The starting design is a 126-residue nanobody that sets all three CDR loops against strands and a neighbouring helix of a BrnT family toxin. All structures and changes in binding described here are computed; none is measured.

Target: MFEYDEAKSQANKEKHGIDFEEAQALWDNEYLVFKQVEINNEERFLLVGHIGELCYVAVFTMREDNIRIISVRRCRKNEKEIV

Starting design: AVQLQASGGGFVQPGGSLRLSCAASGFSVSFLGTGWFRQAPGKEREFVSAIVSRGGTTYYADSVKGRFTISRDNSKNTVYLQMNSLRAEDTATYYCARLLVSNAAAVRDPETVDVWGQGTQVTVSS

Numbering runs sequentially along each chain, not by an antibody scheme. In CDR1, Phe31 rests against target Phe2, Trp27 and Ile67, and Leu32 against target Val33, Phe45 and Met62. In CDR2, Arg54 forms a salt bridge with target Asp28. In CDR3, Leu100 lies against target Val33, their backbones hydrogen-bonded, while Arg98 and Asp114 pair with target Glu43 and Lys35, respectively.

## Variant 1

What do S28M, S102T and A104H change?

The variant ranks about the same, so the start remains the running best. Met28 touches target Asp65 as serine does, and position 104 still has no steady partner. Thr102 adds contact with target Glu30 and a backbone hydrogen bond to target Tyr31, but binder Ser53 loses its bond to that tyrosine, perhaps cancelling the gain.

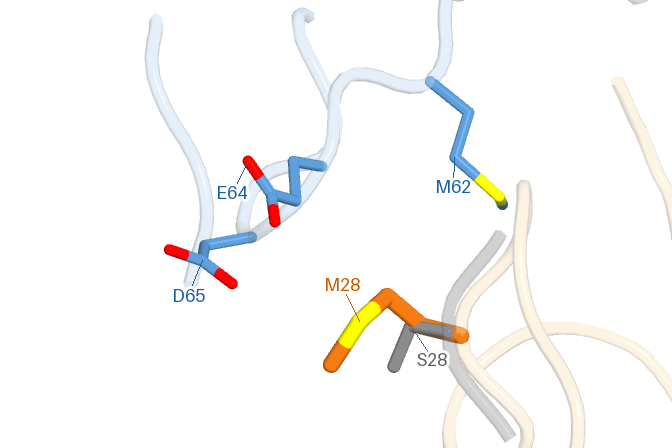
S28M, with the old side chain gray, the new one orange, and target Met62, Glu64 and Asp65 blue. In every panel, a dashed line is a polar contact in that particular model; the text counts only contacts that most of the models share.

## Variant 2

How do F27H, S53W and L100Y fare?

They are expected to reduce affinity greatly. Binder Phe27 is peripheral, but Ser53 and Leu100 sit against target Tyr31 and Val33. Large rings may not fit there, though the variant yields no reliable structure to check.

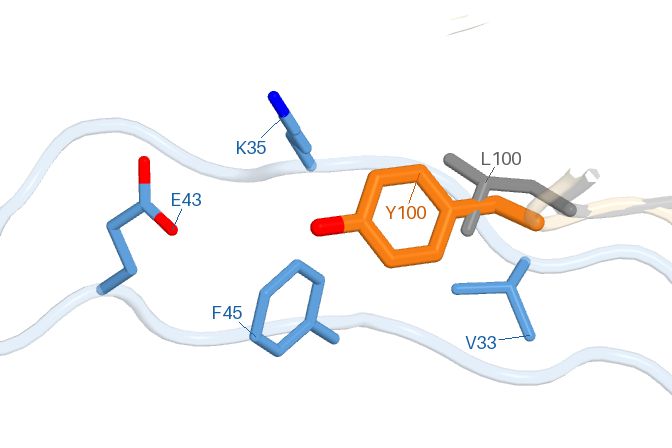
L100Y beside target Val33, Lys35, Glu43 and Phe45.

## Variant 3

What about two tryptophans, L100W and D114W?

This pair ranks far worse, and its placement is uncertain. Tryptophan cannot reproduce Asp114's salt bridge to target Lys35, and may crowd the spot where Leu100 meets target Val33.

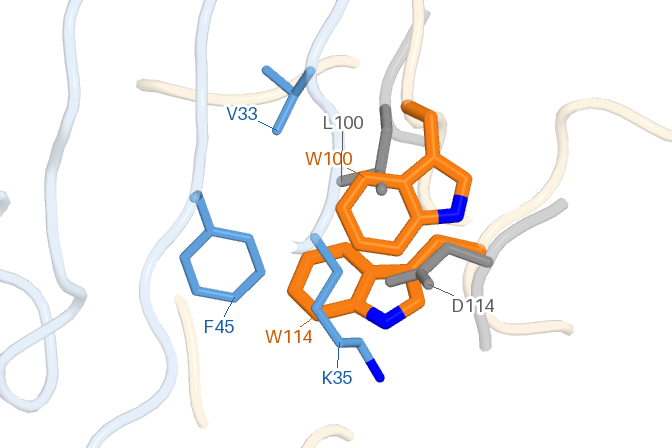
L100W and D114W with target Val33, Lys35 and Phe45.

## Variant 4

What happens with F31R and V101R?

Together they are expected to hurt. The original side chains meet nonpolar surfaces: Phe31 the patch around target Phe2, and Val101 target Leu32. Charged groups plausibly suit these poorly, but the new contacts cannot be modelled confidently.

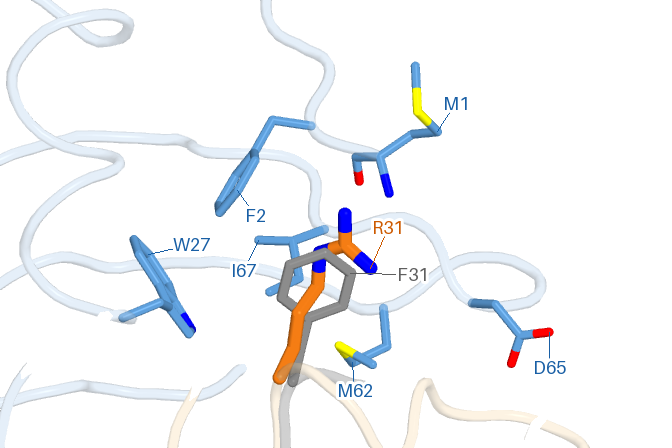
F31R among target residues including Phe2, Trp27 and Ile67.

## Variant 5

Where do G33A, R98H and L100I rank?

They rank far worse, with no dependable pose. Binder Gly33 only grazes target Tyr31. Histidine probably cannot match Arg98's reach to target Glu43, while isoleucine branches near the backbone and may disturb the pairing with target Val33.

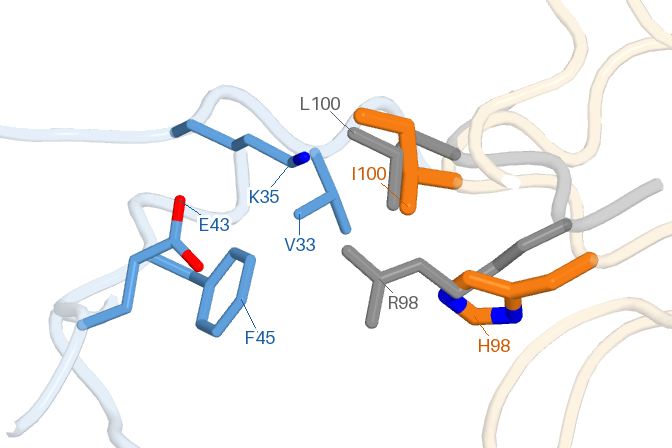
L100I and R98H near target Val33, Lys35, Glu43 and Phe45.

## Variant 6

What follows from G55R and V101A?

They are expected to enhance affinity, and both enter the running best. Where glycine has no steady contact, Arg55 leans on target Asp28 and hydrogen-bonds to its backbone. Ala101 gives up most of valine's contact with target Leu32, while binder Ser102 gains a backbone bond to target Tyr31. Either replacement could be responsible.

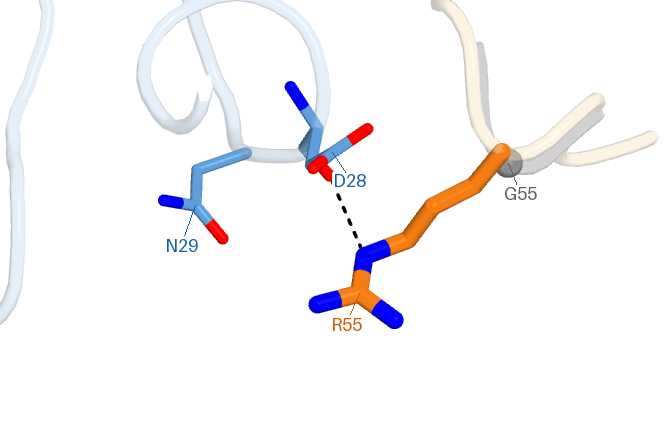
G55R beside target Asp28 and Asn29.

## Variant 7

How do S28L, R54I and R98H compare?

The variant ranks worse than the running best. Ile54 still touches target Phe2 and Trp27, but loses arginine's hydrogen bonds and its salt bridge to target Asp28. His98 lets go of target Glu43 and Phe45. These losses apparently outweigh Leu28's closer contact with target Glu64 and Asp65.

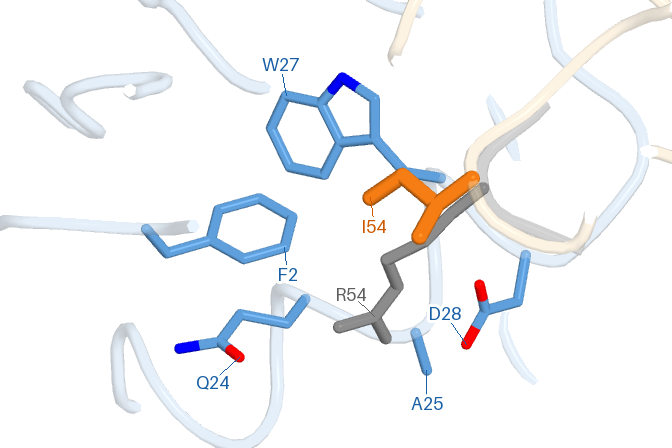
R54I with target Phe2, Gln24, Ala25, Trp27 and Asp28.

## Variant 8

Do L32W, L100Q and S102T alter predicted binding?

They are expected to reduce affinity. Trp32 adds target Phe60 to leucine's contacts, and Thr102 keeps serine's. Polar Gln100 retains the backbone bond to target Val33 but loses the packing, a plausible cost. Binder Ser53 also releases target Tyr31, and Arg98 loses its salt bridge.

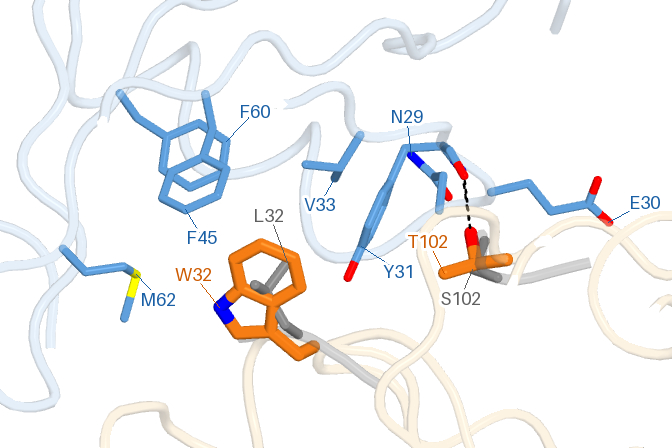
L32W and S102T with target residues including Tyr31, Phe45 and Phe60.

## Variant 9

What is the effect of F31Y and V52W?

The pair is expected to hurt. The new tyrosine keeps most of phenylalanine's packing and hydrogen-bonds to the backbone of target Met1. Trp52, like valine, only brushes target Tyr31. The cost may be indirect, since binder Ser53 loses its hold on that same target residue.

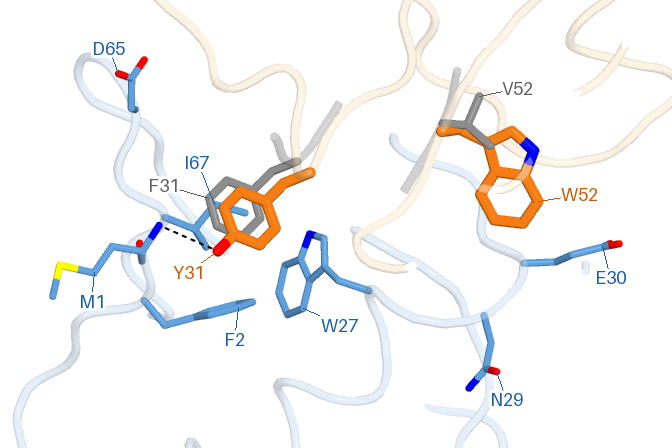
F31Y and V52W with target residues including Met1, Phe2 and Trp27.

## Variant 10

What if valine and leucine trade places, as V52L and L100V?

A large reduction in affinity is expected, and no trustworthy pose emerges. Binder Val52 hardly meets the target, so suspicion falls on position 100, where a shorter side chain may fit poorly against target Val33.

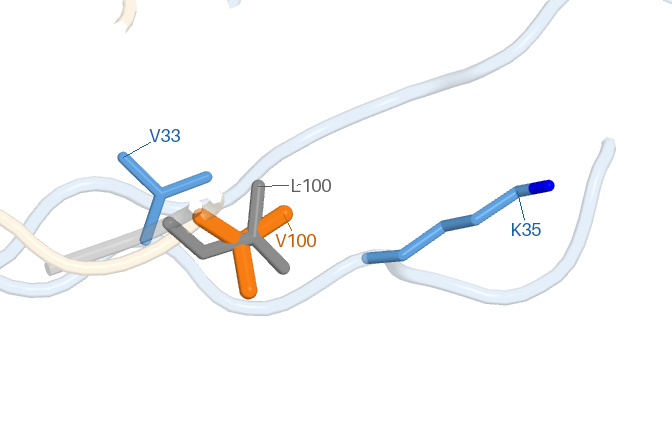
L100V beside target Val33 and Lys35.

## Variant 11

How does the design respond to S30R, N103S and A106L?

It ranks better, and all three are carried forward. Leu106 reaches target Leu32, a hydrophobic contact that alanine lacks and a plausible source of the gain, though it is not tested alone. Arg30 now grazes target Met1, and Ser103, like asparagine, skims target Glu30.

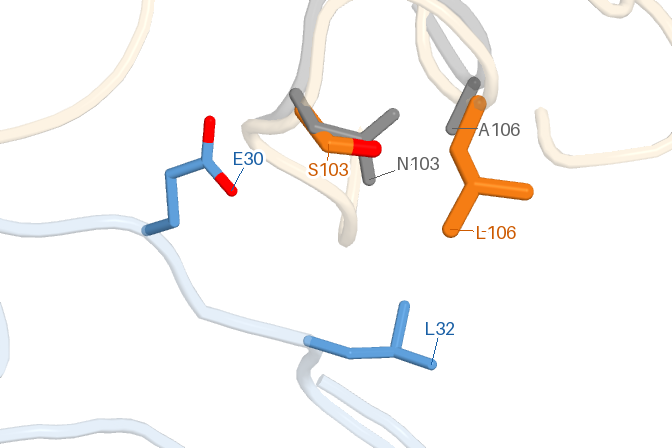
N103S and A106L with target Glu30 and Leu32.

## Variant 12

What does S102T do alongside D114N?

The combination is expected to hurt. Thr102 preserves serine's contacts, but neutral Asn114 loses the salt bridge to target Lys35. Binder Ser53 also loses its bond to target Tyr31, as in the earlier S102T variants. Either loss may matter.

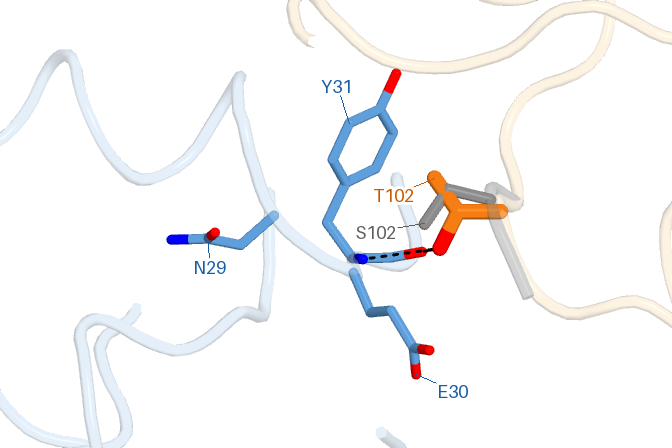
S102T near target Asn29, Glu30 and Tyr31.

## Variant 13

Where do S53L and R54D leave the design?

It ranks worse. Leu53 trades serine's hydrogen bond for added contact with target Asp28 and Asn29. Of arginine's many interactions, Asp54 keeps only the backbone bond to target Trp27, and it brings negative charge toward target Asp28. Binder Arg55 takes over that salt bridge, apparently without making up the difference.

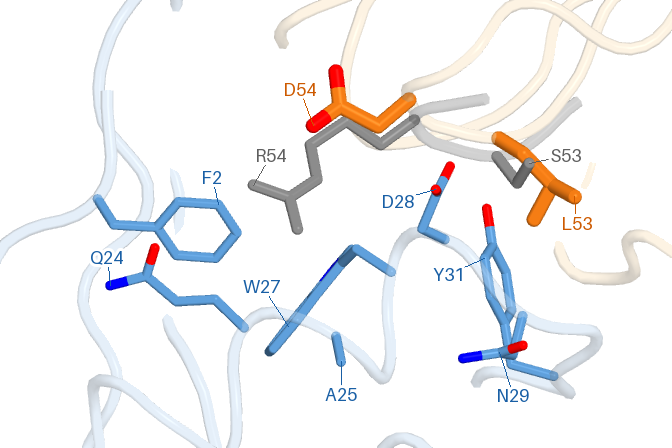
R54D and S53L with target residues including Trp27, Asp28 and Tyr31.

## Variant 14

What comes of pairing G26K with F31R?

These replacements are expected to reduce affinity. Lys26 finds no steady partner where glycine grazes target Glu43. Arg31 holds target Met1 and Ile67 but loses Phe2 and Trp27, suggesting that these target rings prefer an aromatic neighbour. Binder Leu32 also slips off target Phe45.

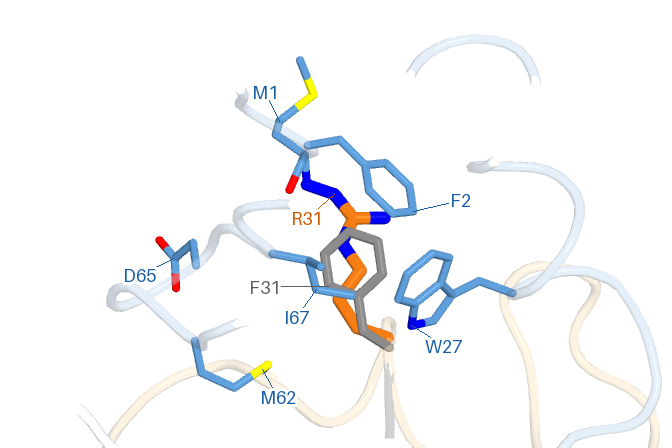
F31R with target residues including Met1, Phe2, Trp27 and Ile67.

## Variant 15

Do V52T and L99I make a difference?

They are expected to help, and join the running best. Neither position steadily touches the target before or after. Binder Ser103 settles against target Glu30, while some contacts with target Tyr31 and the salt bridge to target Lys35 disappear. The contacts do not explain the gain.

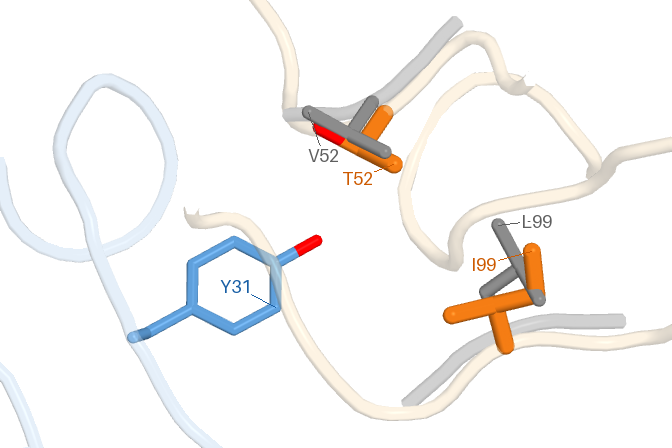
V52T and L99I with target Tyr31.

## Variant 16

How do R98N and A101L turn out?

They rank far worse, leaving the pose unresolved. Short, neutral asparagine cannot supply Arg98's salt bridge to target Glu43 and may miss target Phe45. Leu101 also adds bulk where alanine only skims target Tyr31 and Leu32.

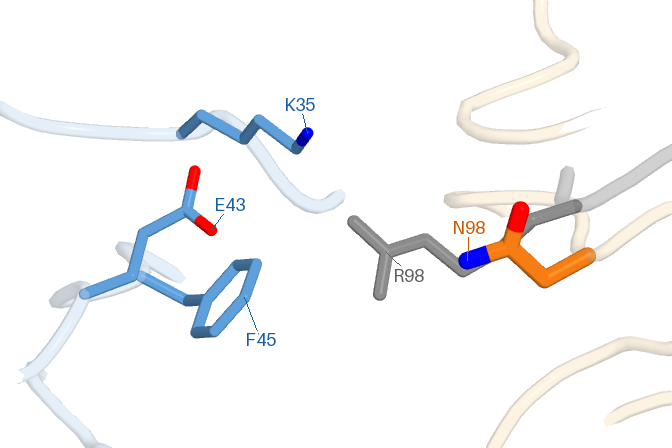
R98N near target Lys35, Glu43 and Phe45.

## The final design

Which design ranks highest overall?

Variant 15 does, carrying S30R, V52T, G55R, L99I, V101A, N103S and A106L. It ranks far better than the start, and its interface is predicted with moderate confidence.

Final design: AVQLQASGGGFVQPGGSLRLSCAASGFSVRFLGTGWFRQAPGKEREFVSAITSRRGTTYYADSVKGRFTISRDNSKNTVYLQMNSLRAEDTATYYCARILASSAALVRDPETVDVWGQGTQVTVSS

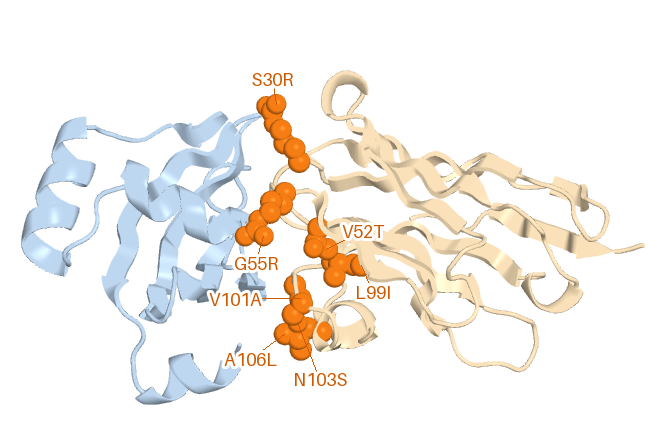
The final complex, with the target pale blue, the binder pale orange, and side chains that differ from the start as orange spheres.

What does this target want from a binder?

Every variant combines replacements, so preferences at single positions are inferred. The predictions favor a hydrophobic core: binder Phe31 against target Met1, Phe2 and Ile67, binder Leu32 against target Val33, Phe45 and Met62, and binder Leu100 against target Val33. Around it, they favor long, positive side chains, with Arg54 and Arg98 reaching target Asp28 and Glu43, and small serines at 53 and 102 hydrogen-bonding to target Tyr31. Gains accompany new contacts from previously idle positions, such as Arg55 on target Asp28 and Leu106 on target Leu32.

The predictions argue against charge at binder position 31, bulk at 53, and shorter side chains at 54 or 98. They especially disfavor replacing Leu100: every variant that does so ranks worse or far worse, even with isoleucine or valine.